# Substitutions in an antibody Fv against a bacterial PIN domain protein

The target is a PIN domain-containing protein from bacteria, and the sequence shown may be a single domain of it. The site is a mostly helical surface where nonpolar side chains lie among charged and polar ones.

Target sequence: MKQKIYIETSVISYLVANTSKDLVIAAHQASTVDMWNQIDEFDVFISDMVIQESSRGDKKQSCDRLNKLKNIPALKIDDEAKKLAKALLDGKAIPEKCPEDALHISVAAINGIDVIITWNFKHINNPFTRKMIRTIIESKGIVCPEICSPEELIGENL

Starting Fv: VH: EVQLVQSGAEVKKPGASVKVSCKASGYTSDILFTHWVRQAPGQGLEWIGGILPLLGKPYYRRKFQGRVTMTADTSTSTVYMELSSLRSEDTAVYYCARESLDEDTGDVYLAYWGQGTLVTVSS VL: DVQVTQSPSSLSASVGDRVTITCRSSQSTNDLGLKSYLSWYLHKPGKAPQLLIYDASTRASGVPDRFSGSGSGTDFTLTISSLQPEDFATYYCLQQSLPFLTFGQGTKVEIK

Computed backbone of the complex, before any changes:
Amino acid sequence: MKQKIYIETSVISYLVANTSKDLVIAAHQASTVDMWNQIDEFDVFISDMVIQESSRGDKKQSCDRLNKLKNIPALKIDDEAKKLAKALLDGKAIPEKCPEDALHISVAAINGIDVIITWNFKHINNPFTRKMIRTIIESKGIVCPEICSPEELIGENL
Amino acid sequence: EVQLVQSGAEVKKPGASVKVSCKASGYTSDILFTHWVRQAPGQGLEWIGGILPLLGKPYYRRKFQGRVTMTADTSTSTVYMELSSLRSEDTAVYYCARESLDEDTGDVYLAYWGQGTLVTVSS
Amino acid sequence: DVQVTQSPSSLSASVGDRVTITCRSSQSTNDLGLKSYLSWYLHKPGKAPQLLIYDASTRASGVPDRFSGSGSGTDFTLTISSLQPEDFATYYCLQQSLPFLTFGQGTKVEIK
């Protein structure tokens, strides 16, 4: 049975962006492409939030991002997901100024996603935030997804 | 400037299906939704569903789930709505509308509407 | 599901009157970062709906100055400052939340 992964918007942005002159960012872009080439090994999901975020900004880049989302099932953001997102904000796992980061996590958790894939180190994929997220989600009786970067997802296959 | 031209009026019997087309001319974008809205006699405007043409991904109001199919042909800039298992209460004028984007703010609205297609369901 | 309620359902007014139509949504236009858009449309029999106001207060191109919109969150208002004979129509508010559209039930404005 394939692992269920949730692709957060930053991953799609890295996938389609022009190669950066910053070496760290360029390396992350390259690992995102490598993960994408292996995407068929997983059951892949996005949400309506990913579609909304991918449709904004530069017209050409928005078109490129939306093309990558073709045929990927989009999870619905319902009241249950919003309630869990509010719990993440109230518990200060996610900054109140970034409620969309909480929504990505909550919609994945409610829908039984195994791994959330993201480049958002600042607000999502760092050790202290992951610990707080897990504590809050599991206190609600929900299985908490793992959270990792594209590089981490494919690291054992290198 | 966008113009939306819909297919002509239809008369159908209960239990049949109808397929309405909406063709865009002028500048258009496959990354903006095309929506279908109807108005039955004496009723208000009612959203049926919408489709994002680039993705070919439709979204339906729950009331119509299972009876409606929306598709897009991006090569001809045409969107279709098919409604099956027709009933007399499906008699309405059906409109397509294309999303528009305010380039300065990113706000979305419905500036472009088709002329409407009358579908009459009678026994 | 989003519920959108307009008030009143109908009204009669004289040319020159100030008319106010309200729209209340069960869901804020910025709910946990989910941006949605509140807009106003005019609809006359035999014609397609016509956009008047989008994003609560922005007047669409070609719409006369007498039309204005205000409000935020869940409560919105369309105002016609001096009603003209051509303004008799049914008015609808629309909340557009990707990908869903929710119309109010409409407000019929009759010129006396």

Binder residues carry the prefix H: (heavy chain) or L: (light chain), and target residues have none. Numbering is sequential along each chain and follows no antibody scheme. All structures and binding effects here are computed, not measured.

At the start, H:I31, H:L54 and H:L55 gather around target L66, while H:K57 rests on I51. L:L32 and L:L34 cover a patch around L103, L:D31 forms a salt bridge with K82, and L:K35 and L:L98 meet Q52. Each step is compared with the parent, the best design up to that point.

## 1. Positions H:55, L:37 and L:98

Carrying L to W at position H:55, Y to Q at position L:37 and L to Y at position L:98, the Fv is predicted to bind more weakly than the parent. In the parent, H:L55 in CDR-H2 lies against L66 and K70, L:L98 in CDR-L3 meets Q52, and L:Y37 in CDR-L1 has no stable contact. The variant cannot be placed reliably on the target. Aromatic rings may be too bulky for the leucine sites, but the three effects cannot be separated. The parent is retained.

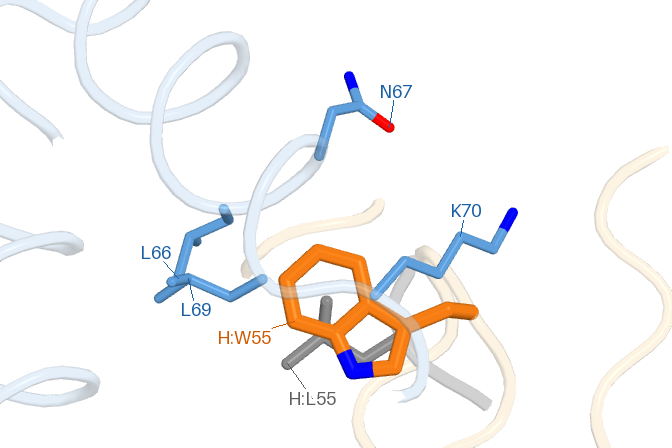
L to W at position H:55, overlaid on the parent's pose, with the old side chain gray, the new one orange and target L66, N67, L69 and K70 blue. Throughout, dashed lines are the polar contacts of just the one model drawn; some don't hold up in repeat predictions, and the text doesn't count them.

## 2. Position L:33

For G to D at position L:33, the computed result is a loss of binding relative to the parent. This CDR-L1 glycine only brushes M49, Q52 and target P99, and the aspartate variant has no dependable bound structure. Glycine permits tight turns and close approach, so a charged side chain may distort or crowd the loop. The glycine stays.

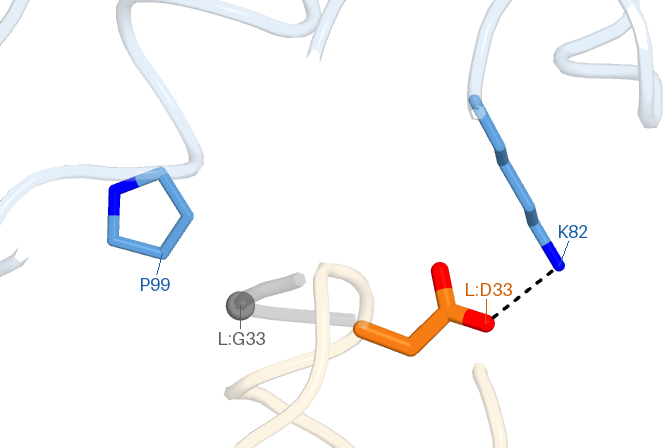
G to D at position L:33, shown with target K82 and P99.

## 3. Position L:99

On the modelled evidence, P to T at position L:99 is a large gain for binding. The CDR-L3 proline hardly reaches D48, whereas threonine sits against it, and H:Y59 now contacts D48 as well. Removing the proline ring may let the loop settle closer, and a small hydroxyl-bearing side chain is a reasonable neighbor for a carboxylate. This variant becomes the parent.

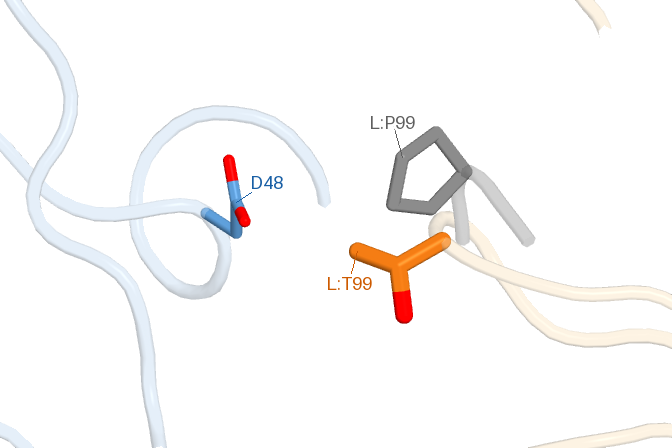
P to T at position L:99, shown with target D48.

## 4. Position H:54

All told, the variant with L to I at position H:54 is expected to bind much more strongly. The parent's CDR-H2 leucine contacts L66, N67 and K70. Isoleucine keeps L66 and N67 but exchanges K70 for C63. The two side chains are equal in size and differ in branching, so the gain probably reflects a better fit to the nonpolar surface of C63 and L66. The substitution is carried forward.

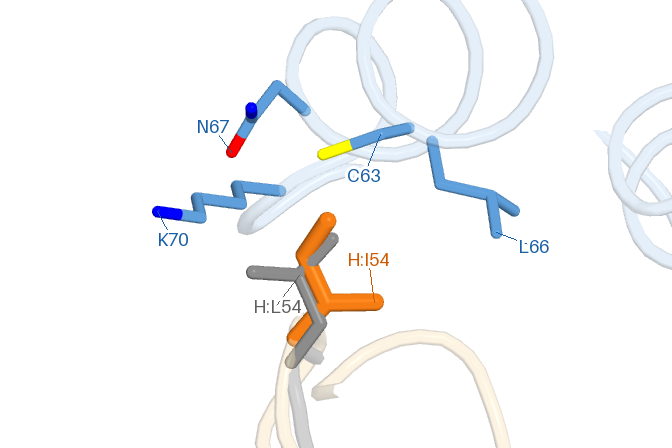
L to I at position H:54, shown with target C63, L66, N67 and K70.

## 5. Position L:34

With L to T at position L:34, the Fv is predicted to be a much weaker binder than the parent. This CDR-L1 leucine lies on M49, I77 and L103, a wholly hydrophobic patch. No reliable binding mode emerges with threonine, which is shorter and more polar and presumably covers the patch poorly. The leucine is kept.

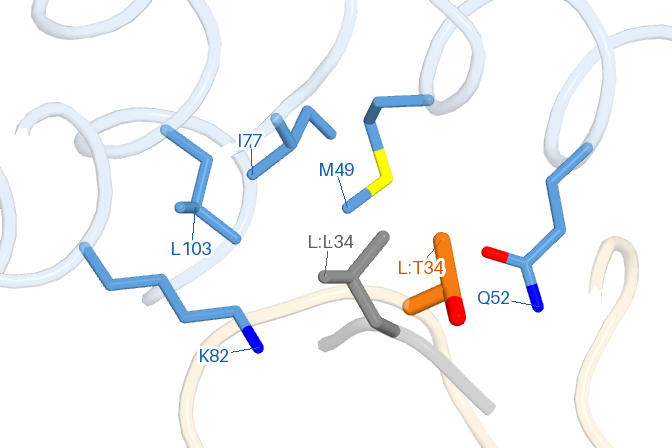
L to T at position L:34, shown with target M49, Q52, I77, K82 and L103.

## 6. Positions H:55, L:37 and L:99

This step combines L to S at position H:55, Y to H at position L:37 and T to D at position L:99, and the result is a large predicted loss. In the parent, H:L55 touches I51, L69 and K70, L:T99 touches D48, and L:Y37 has no lasting contact. The variant's placement is uncertain. Serine would give up nonpolar contact and aspartate could repel D48, although neither effect is isolated. The parent is unchanged.

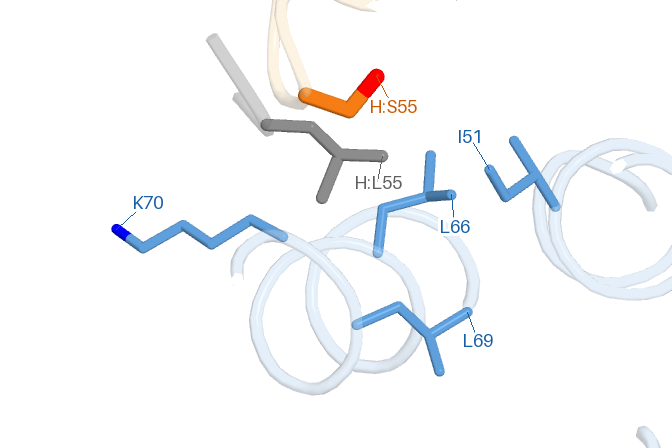
L to S at position H:55, shown with target I51, L66, L69 and K70.

## 7. Position L:98

By the computed comparison, L to K at position L:98 is a large loss for binding. The parent's leucine rests on D48 and I51, while lysine leaves both and only grazes S55. No salt bridge forms with the nearby D48, which suggests that nonpolar fit matters more here than opposite charge. The substitution is dropped.

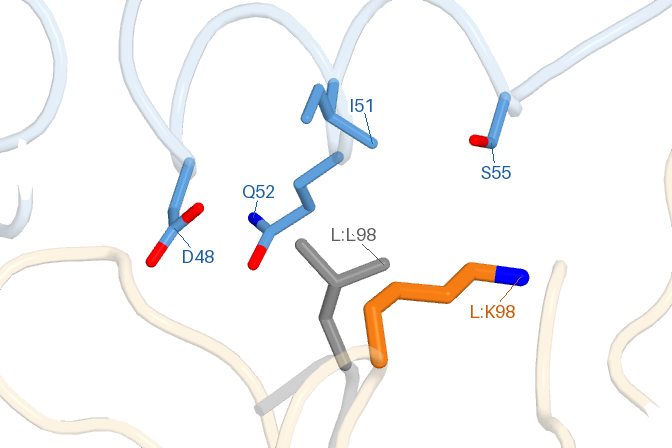
L to K at position L:98, shown with target D48, I51, Q52 and S55.

## 8. Position H:31

Overall, the variant with I to A at position H:31 is predicted to bind about as well as the parent. The CDR-H1 isoleucine contacts K59, C63 and L66, whereas alanine merely skims C63 and L66. The lost packing apparently contributes little on balance. The parent, with isoleucine, is retained.

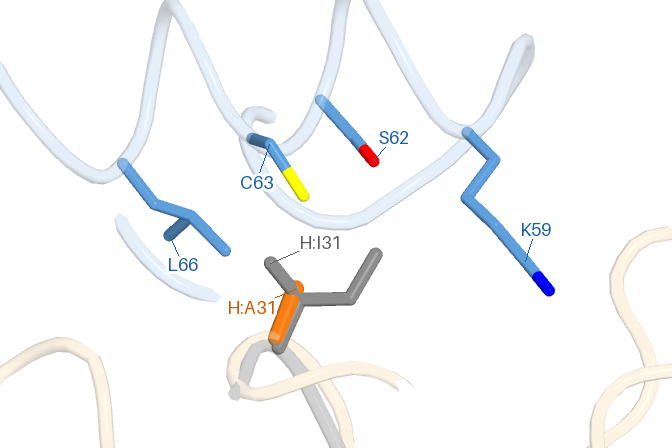
I to A at position H:31, shown with target K59, S62, C63 and L66.

## 9. Positions H:27, H:31 and L:33

Carrying Y to R at position H:27, I to L at position H:31 and G to A at position L:33, the Fv is expected to bind much more weakly. H:Y27 in CDR-H1 hydrogen-bonds to K59, and the backbone of L:G33 to Q52, but neither replacement holds a stable contact. H:L31 keeps K59 and C63 and trades L66 for S62. Since H:31 tolerates alanine, the lost hydrogen bonds are plausible causes, though a poor leucine fit is not excluded. None of these substitutions is kept.

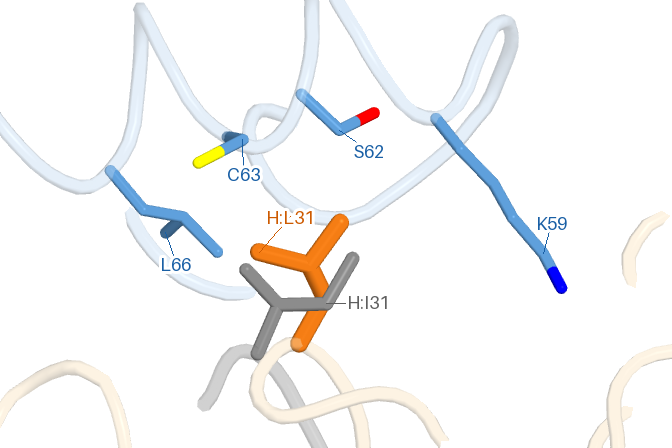
I to L at position H:31, shown with target K59, S62, C63 and L66.

## 10. Positions H:58, H:100 and H:107

For P to T at position H:58, S to E at position H:100 and D to A at position H:107, the modelled result is a gain over the parent. None of the original residues contacts the target steadily, nor do the new H:T58 in CDR-H2 and H:A107 in CDR-H3. H:E100, also in CDR-H3, forms a salt bridge with K59, replacing the one from H:E103.

Elsewhere, H:L101 gains contact with K59 and H:L55 with L66, while H:K57 leaves I51 and H:E103 comes near the like-charged D58. A better arrangement around K59 may explain the gain, but no single substitution can be credited. All three pass into the new parent.

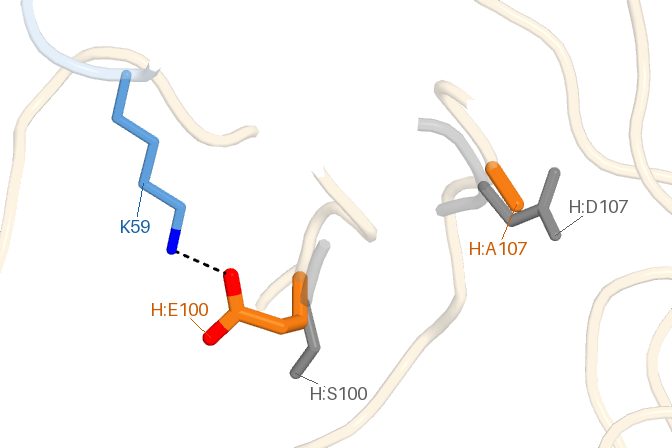
S to E at position H:100 and D to A at position H:107, shown with target K59.

## 11. Position H:101

As computed, L to V at position H:101 is essentially neutral for binding. Leucine lies against K59, and the shorter valine scarcely reaches it. Close packing from this position therefore seems dispensable. The parent stands.

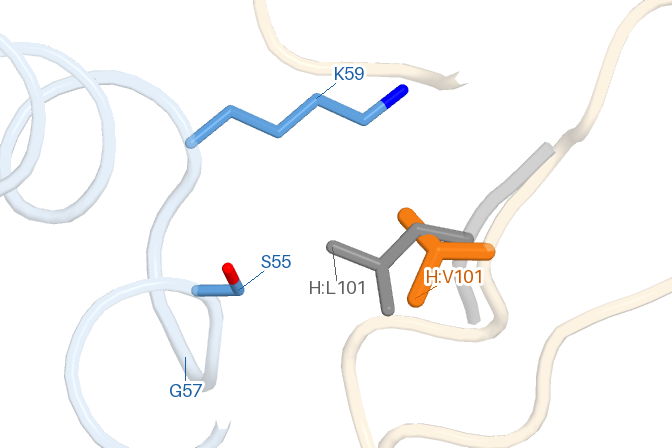
L to V at position H:101, shown with target S55, G57 and K59.

## 12. Positions H:55, H:103 and L:27

Taken together, L to F at position H:55, E to Y at position H:103 and Q to D at position L:27 give much weaker predicted binding. In the parent, H:L55 nestles among I51, L66, L69 and K70. H:E103 lies along K59 and hydrogen-bonds to its backbone, and L:Q27 in CDR-L1 lightly touches K82. The variant yields no trustworthy complex. Phenylalanine may crowd the leucine site, and tyrosine may disrupt the hold on K59 even as it removes a like charge near D58. The cause is unresolved, and the parent is kept.

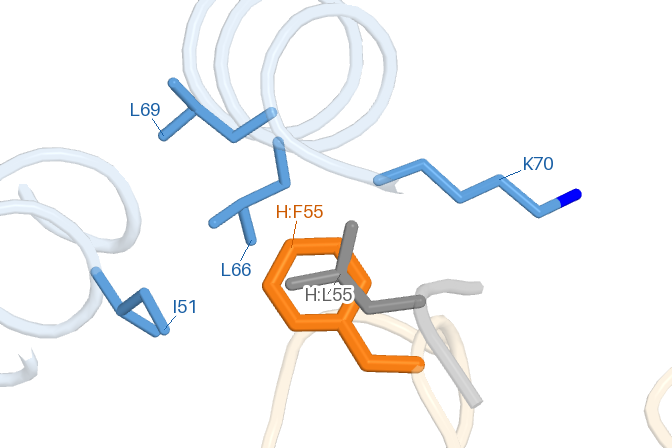
L to F at position H:55, shown with target I51, L66, L69 and K70.

## 13. Positions H:54, H:100 and H:101

With I to D at position H:54, E to M at position H:100 and L to A at position H:101, the Fv is predicted to be a far weaker binder. H:D54 gives up the isoleucine's packing against C63, L66 and N67, and only brushes N67 and K70. H:M100 cannot form the K59 salt bridge, and H:A101 also loses K59. L:L98 leaves Q52, while H:K57 gains a hydrogen bond to the I72 backbone. A charge at the nonpolar H:54 site and the missing salt bridge may both contribute. The variant is set aside.

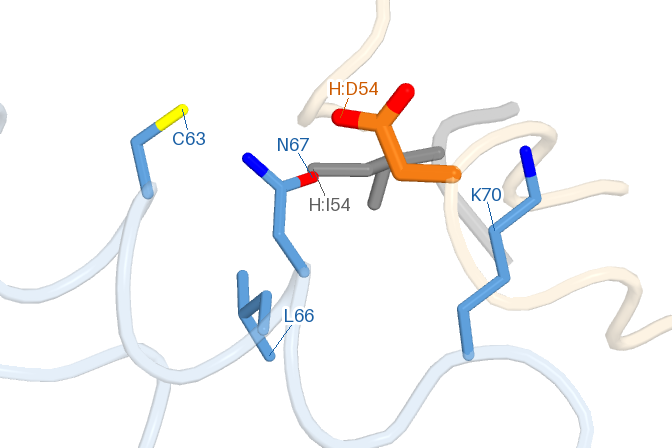
I to D at position H:54, shown with target C63, L66, N67 and K70.

## 14. Position L:58

For T to S at position L:58, the computed result is approximate parity with the parent. Neither residue makes a stable target contact from this CDR-L2 position. H:E103 loses its hydrogen bond to the K59 backbone, a change the local contacts do not explain. The parent is retained.

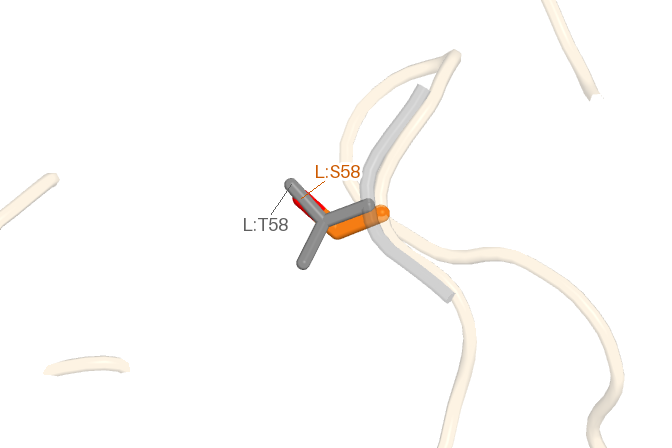
T to S at position L:58, with no target residue near enough to be drawn.

## Resulting design

The best design is the step 10 variant, predicted to bind far better than the start and with a confidently modelled interface. It differs from the start by H:I54, H:T58, H:E100, H:A107 and L:T99.

Final Fv: VH: EVQLVQSGAEVKKPGASVKVSCKASGYTSDILFTHWVRQAPGQGLEWIGGILPILGKTYYRRKFQGRVTMTADTSTSTVYMELSSLRSEDTAVYYCAREELDEDTGAVYLAYWGQGTLVTVSS VL: DVQVTQSPSSLSASVGDRVTITCRSSQSTNDLGLKSYLSWYLHKPGKAPQLLIYDASTRASGVPDRFSGSGSGTDFTLTISSLQPEDFATYYCLQQSLTFLTFGQGTKVEIK

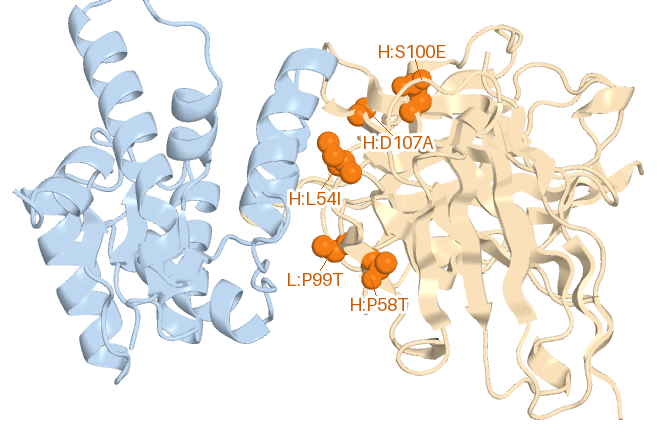
The final complex, with the target pale blue, the binder pale orange and the side chains that differ from the start as orange spheres.

## What the target favors

The predictions favor medium-sized aliphatic side chains at the main packing sites: isoleucine at H:54 against C63 and L66, leucine at L:34 on M49, I77 and L103, and leucine at L:98 beside I51. Leucine also appears suited to H:55, although its replacements occur only alongside other substitutions.

Among polar contacts, they favor threonine over proline at L:99, next to D48. The best model also has a hydrogen bond from H:Y59 to D48, backbone hydrogen bonds from L:G33 and L:K35 to Q52, and acidic partners for target lysines, H:E100 for K59 and L:D31 for K82. The separate value of these bonds is untested. Smaller residues at H:31, H:101 and L:58 appear tolerated, specifically alanine, valine and serine respectively.

The predictions argue against threonine at L:34, lysine at L:98 and aspartate in place of L:G33. On the less direct evidence of combined substitutions, they also disfavor aromatic residues or serine at H:55, and aspartate at H:54 or L:99.